# Substitutions in a minibinder against a PD-(D/E)XK nuclease family transposase

The target was a PD-(D/E)XK nuclease family transposase from Flavobacteriaceae.

Target sequence (possibly a single domain): MTYSMLEYSKMVLKKVSFDLKLFCKELEKAISRLMPEEIEELKDWLYQFITDKPELKQSLIYIKA

Starting binder sequence: DSERERLKQRAIEKLDNKLDAVLIPISKAKKIEEEIEEEEEEEEEDEEEEEEKEIIESILAILEEIIDSLEELIVRLMQQ

Predicted starting complex, target first:
Amino acid sequence: MTYSMLEYSKMVLKKVSFDLKLFCKELEKAISRLMPEEIEELKDWLYQFITDKPELKQSLIYIKA
Amino acid sequence: DSERERLKQRAIEKLDNKLDAVLIPISKAKKIEEEIEEEEEEEEEDEEEEEEKEIIESILAILEEIIDSLEELIVRLMQQ
Repeated sequence: MTYSMLEYSKMVLKKVSFDLKLFCKELEKAISRLMPEEIEELKDWLYQFITDKPELKQSLIYIKA
Repeated sequence: DSERERLKQRAIEKLDNKLDAVLIPISKAKKIEEEIEEEEEEEEEDEEEEEEKEIIESILAILEEIIDSLEELIVRLMQQ
């Protein structure tokens, strides 16, 4: 199974979604290693992913720029 | 080239399985930490609860370092 860096980043974020602090840590790491166009796709995915997860909404401070 | 890519994908898959395995005790340790914090809210904080929390946080730090190392290896393999 082959993963792009973007798909890998999404997979890791799903795995750590049980904890806000760890989720934010992994989100910051993902942003640091992705290309600008991949970051835009990650932002779109993130907004959808957290729609029903209010405990994770604080993570949005890492993508607001 | 083709064989190298297969070996690389296999290594990534094995590292990802180890990542999953480490996340389990992390999730459990954080749940225990939440239970301790609930007891502190209901009542007074005592020395036993403080020591228990410190031990759990030390374990979490070690486990999170392992996660960081596994991720770095995976990322390095993906970037080759």

All structures and binding changes described here were computed, not measured.

## 1. Leu19Tyr, Asp20Gln, Glu64Pro

In the binder, Leu19 grazed target Tyr8 and Lys15, while Asp20 and Glu64 formed salt bridges with target Lys15 and Lys25, respectively. The substitutions yielded a far looser predicted binder than the starting design and were discarded. No reliable complex emerged; lost charge pairs and a proline in helix 2 were plausible causes.

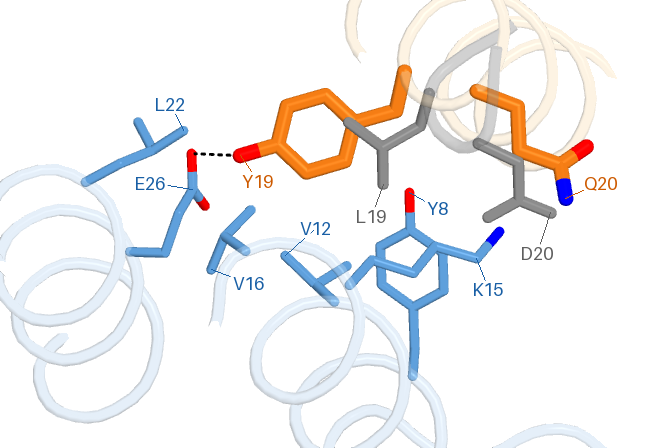
Leu19Tyr and Asp20Gln near target Tyr8 and Lys15, with old side chains gray, new ones orange and target residues blue. Here and below, any dashes link polar atoms that lie close in one sampled model; a bond that most other predictions lack is treated as absent in the text.

## 2. Ser27Arg, Ile67Leu

Ser27 lay against target Phe18, and Ile67 brushed target Glu26. Predicted binding improved, and this variant became the best design so far. Arg27 stayed on target Phe18, while Leu67 reached target Leu22, possibly burying more nonpolar surface.

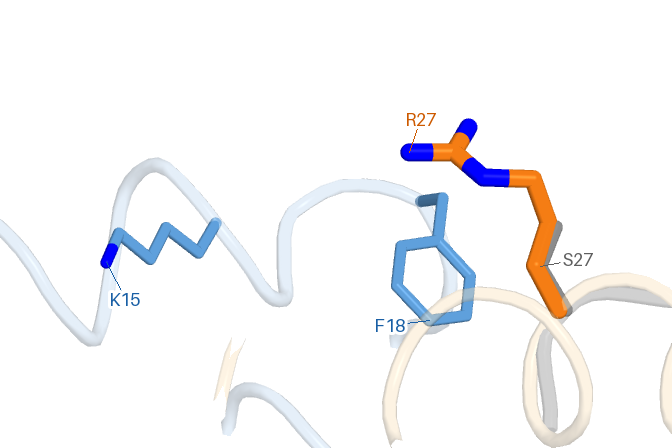
Ser27Arg near target Lys15 and Phe18.

## 3. Leu23His, Ile26Leu, Leu67Ile, Met78Ser

Leu23 contacted target Lys15 and Phe18, Ile26 target Phe18, Leu67 target Leu22, and Met78 target Ser4, Met5 and Tyr8. The modelled variant seemed a much weaker binder and was dropped. Its placement was uncertain, perhaps because two hydrophobic contact residues had become polar.

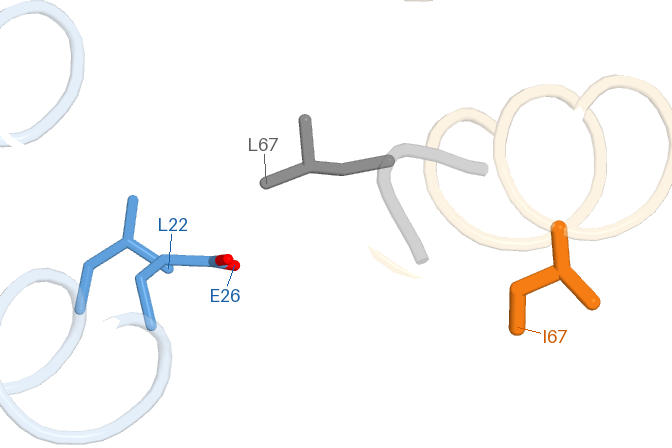
Leu67Ile, overlaid on the earlier pose, near target Leu22 and Glu26.

## 4. Leu19Met, Asp20Asn, Leu23Tyr, Met78Arg

Leu19, Asp20 and Leu23 bordered target Lys15, and Met78 covered target Ser4, Met5 and Tyr8. The substitutions were predicted to loosen binding greatly and were not kept. No dependable pose was found, possibly reflecting a lost salt bridge, crowding by tyrosine or charge on a nonpolar patch.

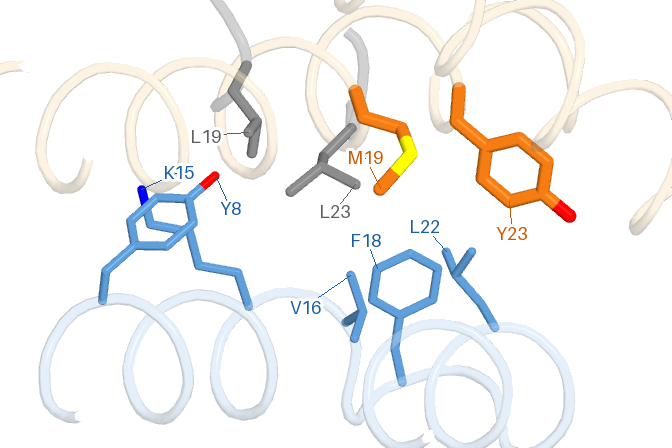
Leu23Tyr and Leu19Met, overlaid on the earlier pose, near target Tyr8, Lys15 and Phe18.

## 5. Arg27Ser, Leu67Val, Met78Ile

Arg27 touched target Phe18, Leu67 target Leu22, and Met78 target Ser4, Met5 and Tyr8. Computed binding was indistinguishable from that of the best design so far, which was retained. Ser27 still met target Phe18, although binder Leu23 no longer did, and Val67 lost target Leu22. Ile78 exchanged target Ser4 for Tyr3, and binder Leu19 settled against target Lys15, so gains may have offset losses.

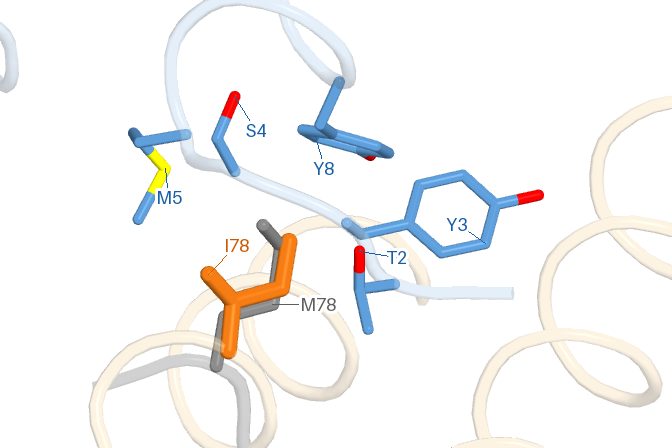
Met78Ile near target Tyr3, Met5 and Tyr8.

## 6. Arg27Gln, Lys30Arg, Met78Tyr

Arg27 touched target Phe18, Lys30 paired with target Asp19, and Met78 covered the patch around target Met5. Binding was predicted to weaken, and the variant was discarded. Similar contacts persisted, but Arg30 approached the like-charged target Lys21, and binder Gln79 lost target Met5, perhaps displaced by the bulky Tyr78.

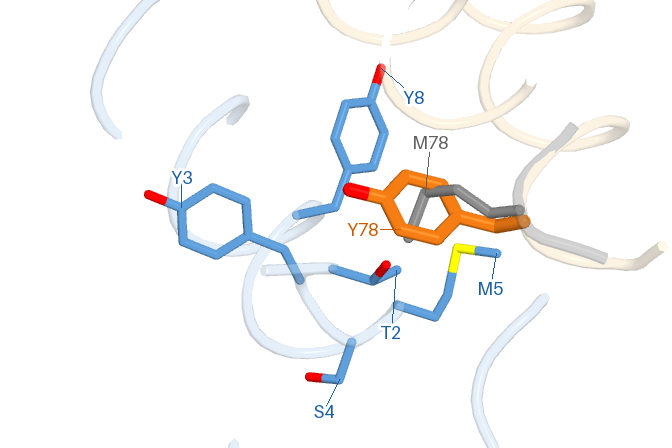
Met78Tyr near target Tyr3, Met5 and Tyr8.

## 7. Asp20Ala, Leu23Val, Glu71Met

Asp20 and Glu71 paired with target Lys15 and Lys29, respectively, and Leu23 contacted target Lys15 and Phe18. The substitutions yielded a far looser predicted binder and were dropped. The variant could not be placed reliably, plausibly because it removed two salt bridges and shortened a packing side chain.

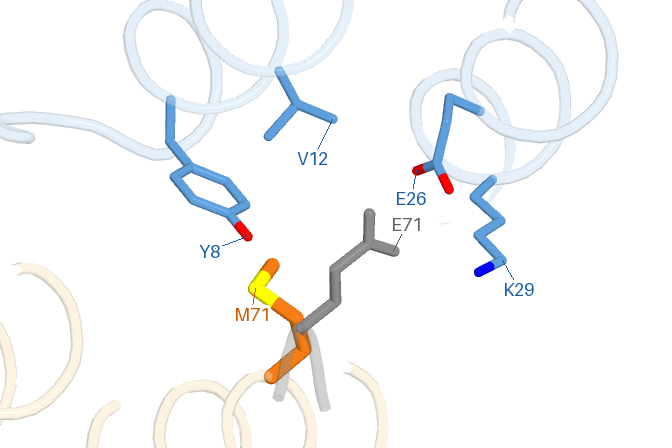
Glu71Met, overlaid on the earlier pose, near target Tyr8, Glu26 and Lys29.

## 8. Ser2Thr, Glu48Gly, Glu71Asp, Met78Ile

Ser2 and Glu48 made no consistent contact, Glu71 paired with target Lys29 near target Glu26, and Met78 covered the target's Met5 patch. Predicted binding was preserved, leaving the best design so far in place. Asp71 added a hydrogen bond to target Tyr8 and a salt bridge to target Arg33, and Ile78 reached target Tyr3. Losing the salt bridge from binder Glu64 and the packing of binder Leu67 may have cancelled these gains.

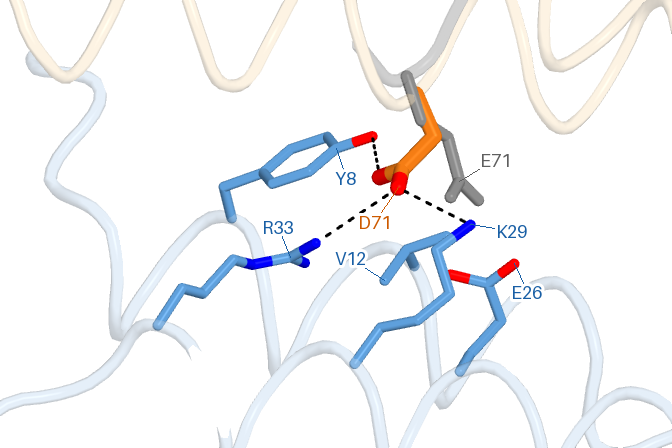
Glu71Asp near target Tyr8, Lys29 and Arg33.

## 9. Ala29Leu, Glu34Arg, Glu45Gly, Gln79Arg

Of the replaced residues, only Gln79 consistently touched the target, at Met5. The modelled variant seemed a stronger binder and was carried forward. Arg79 kept that contact and hydrogen-bonded to the backbone of target Arg33, although binder Leu67 and Val75 lost packing contacts. The new bond may have helped, as might the acidic binder's reduced net charge.

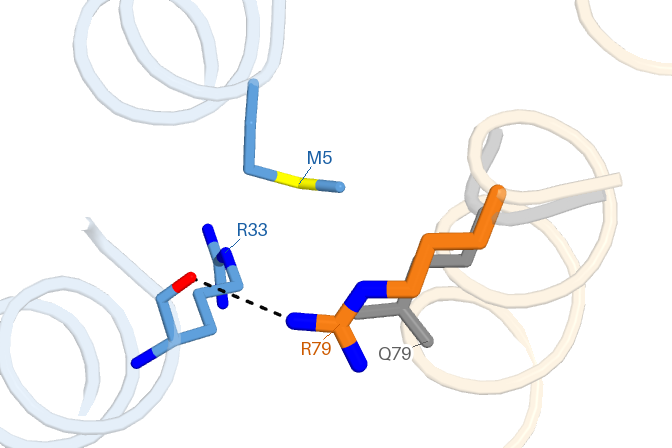
Gln79Arg near target Met5 and Arg33.

## 10. Ile26Gln, Asp68Trp, Glu71His

Ile26 rested on target Phe18, Asp68 paired with target Lys25 and Lys29, and Glu71 shared the latter. The substitutions were predicted to make a much looser binder and were rejected. No reliable complex emerged, possibly because the lysines lost acidic partners and target Phe18 a hydrophobic one.

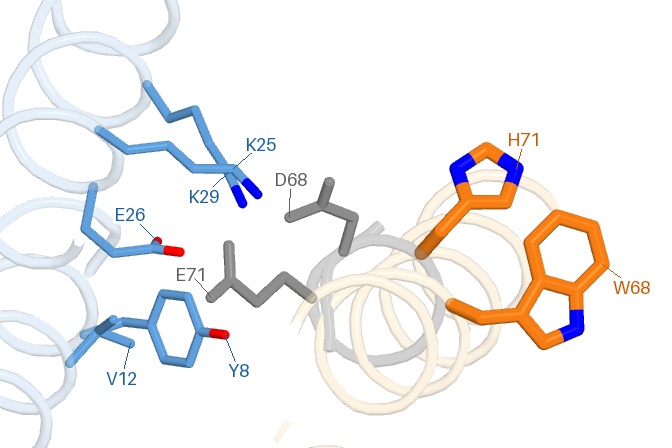
Glu71His and Asp68Trp, overlaid on the earlier pose, near target Lys25, Glu26 and Lys29.

## 11. Asp16Glu, Leu19Lys, Leu23Gln, Lys30Arg

Asp16 paired with target Lys15, which Leu19 grazed; Leu23 contacted target Lys15 and Val16, and Lys30 paired with target Asp19. Computed binding was far inferior to that of the best design so far, which was retained. The pose was uncertain, but Lys19 may have repelled target Lys15 while Gln23 sacrificed hydrophobic packing.

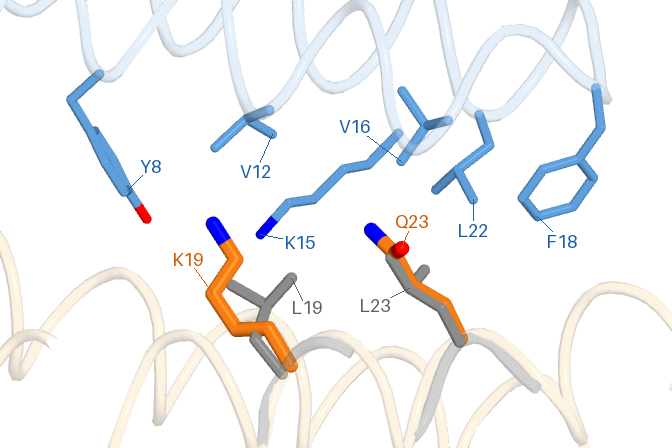
Leu23Gln and Leu19Lys, overlaid on the earlier pose, near target Lys15, Val16 and Phe18.

## 12. Gln9Leu, Lys14Arg, Glu64Met, Glu71Leu

Gln9 and Lys14 lacked stable contacts, whereas Glu64 and Glu71 paired with target Lys25 and Lys29, respectively. Binding was predicted to weaken, and the variant was dropped. Met64 met target Leu22, and Leu71 met target Tyr8 and Val12, but this packing apparently could not replace the salt bridges.

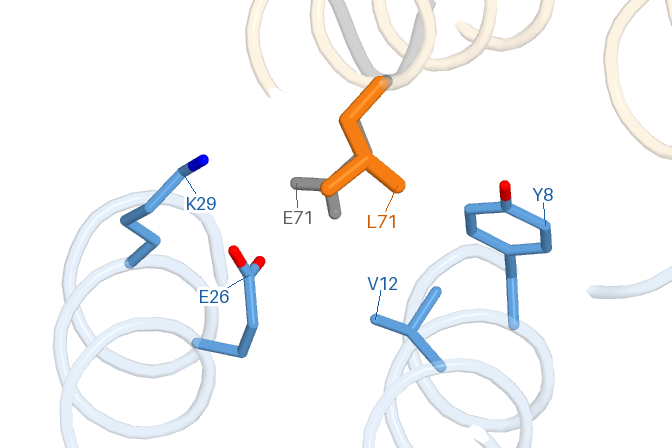
Glu71Leu near target Tyr8, Val12 and Lys29.

## 13. Leu23Ile, Arg27Asn, Arg79Lys

Leu23 contacted target Lys15 and Val16, Arg27 target Phe18, and Arg79 target Met5 and Arg33. The substitutions yielded a looser predicted binder and were discarded. Packing persisted, and Ile23 added target Phe18, but Lys79 lacked the backbone hydrogen bond. That loss may have contributed, as may the lower helix propensities of isoleucine and asparagine.

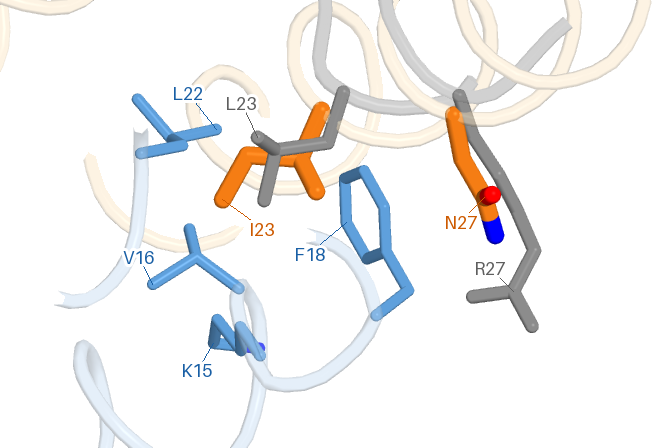
Leu23Ile and Arg27Asn near target Lys15, Val16 and Phe18.

## 14. Glu5Gln, Asp16Pro, Ile74Gln, Met78Phe

Glu5 brushed target Thr2, Asp16 paired with target Lys15, Ile74 touched target Tyr8, and Met78 covered the target's Met5 patch. Predicted binding was severely impaired, and the variant was rejected. Pro16 traded the salt bridge for target Tyr3 and Met11, Gln74 hydrogen-bonded to target Tyr8, and Phe78 kept the methionine's contacts. These contacts did not explain so large a decline; proline may have distorted helix 1.

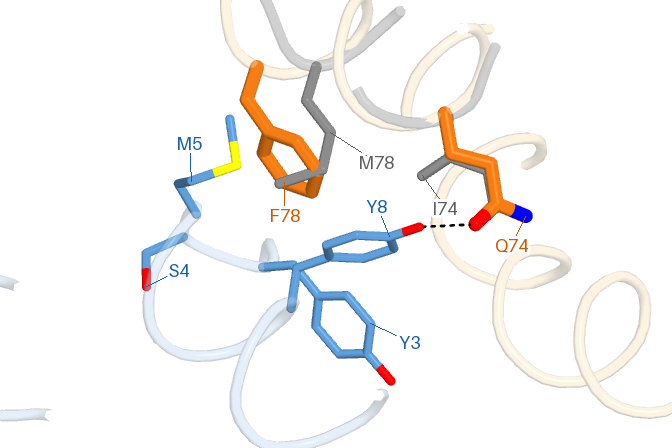
Met78Phe and Ile74Gln near target Tyr3, Met5 and Tyr8.

## 15. Asp16Ile, Glu71Asp, Met78Ile

Asp16 and Glu71 paired with target Lys15 and Lys29, respectively, and Met78 covered target Tyr3, Ser4, Met5 and Tyr8. The modelled variant seemed a stronger binder and became the best design so far. Ile16 lay against target Tyr3 and Met11, Asp71 added bonds to target Tyr8 and Arg33, and Ile78 lost only target Ser4. Binder Gln9 and Ile12 also engaged the target's N-terminus. Because the other two substitutions appeared in the neutral variant 8, Ile16 plausibly contributed, although the backgrounds differed.

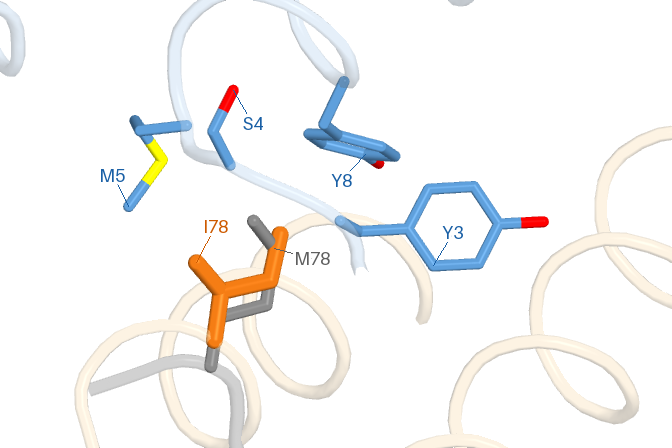
Met78Ile near target Tyr3, Ser4, Met5 and Tyr8.

## 16. Gln9Glu, Leu19Pro

Gln9 touched target Thr2 and hydrogen-bonded to the backbone of target Tyr3, while Leu19 grazed target Tyr8 and Lys15. The substitutions were predicted to loosen binding and were not kept. Glu9 only brushed target Met1 and Thr2, and Pro19, without stable contacts, probably disturbed helix 1.

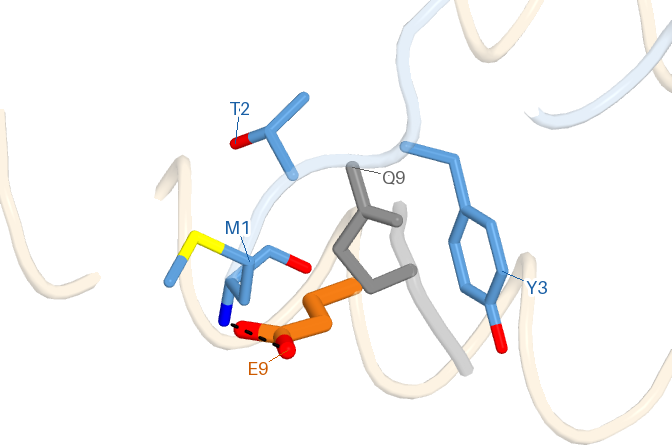
Gln9Glu near target Met1, Thr2 and Tyr3.

## 17. Gln9Glu, Arg27Ala, Arg79Gln

Gln9 engaged target Thr2 and Tyr3, Arg27 target Phe18, and Arg79 by now only target Met5. Computed binding was indistinguishable from that of the best design so far, which was retained. Glu9 hydrogen-bonded to target Thr2 and the backbone of target Met1, while Ala27 and Gln79 kept their predecessors' packing. This tolerance pointed to proline as the likelier liability in variant 16.

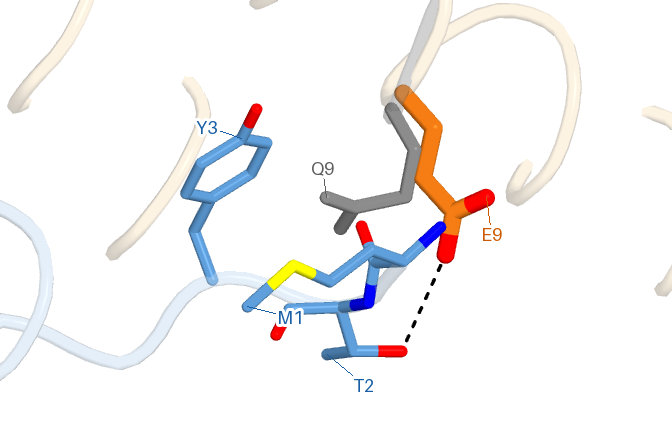
Gln9Glu beside target Met1, Thr2 and Tyr3.

## Final design and target preferences

Variant 15 was best overall, with far stronger predicted binding than the starting design. It carried Asp16Ile, Ser27Arg, Ala29Leu, Glu34Arg, Glu45Gly, Ile67Leu, Glu71Asp, Met78Ile and Gln79Arg.

Final binder sequence: DSERERLKQRAIEKLINKLDAVLIPIRKLKKIEREIEEEEEEEEGDEEEEEEKEIIESILAILEEILDSLDELIVRLIRQ

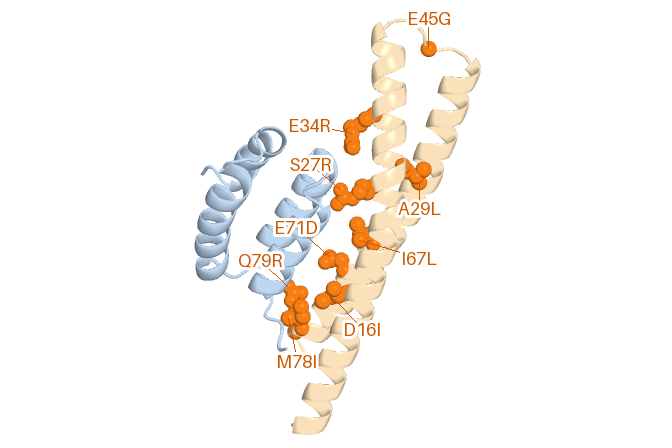
The final complex, with the target pale blue, the binder pale orange and substituted side chains as orange spheres.

Although no substitution was tested alone, the predictions favored aliphatic binder residues over the target's nonpolar surface: Ile16 on target Tyr3 and Met11, Leu23 and Ile26 on target Phe18, Leu67 on target Leu22, and Ile74, Val75 and Ile78 around target Met5 and Tyr8. They also favored complementary charges, with binder Asp20 facing target Lys15, binder Asp68 and Asp71 facing the target's Lys25, Lys29 and Arg33 cluster, and binder Lys30 and Arg34 facing target Asp19. Binder positions 9, 27 and 79 tolerated some variation.

The predictions disfavored variants that put proline in a binder helix, removed the acids at positions 20, 68 or 71, replaced Leu23, or placed polar or aromatic side chains at position 78.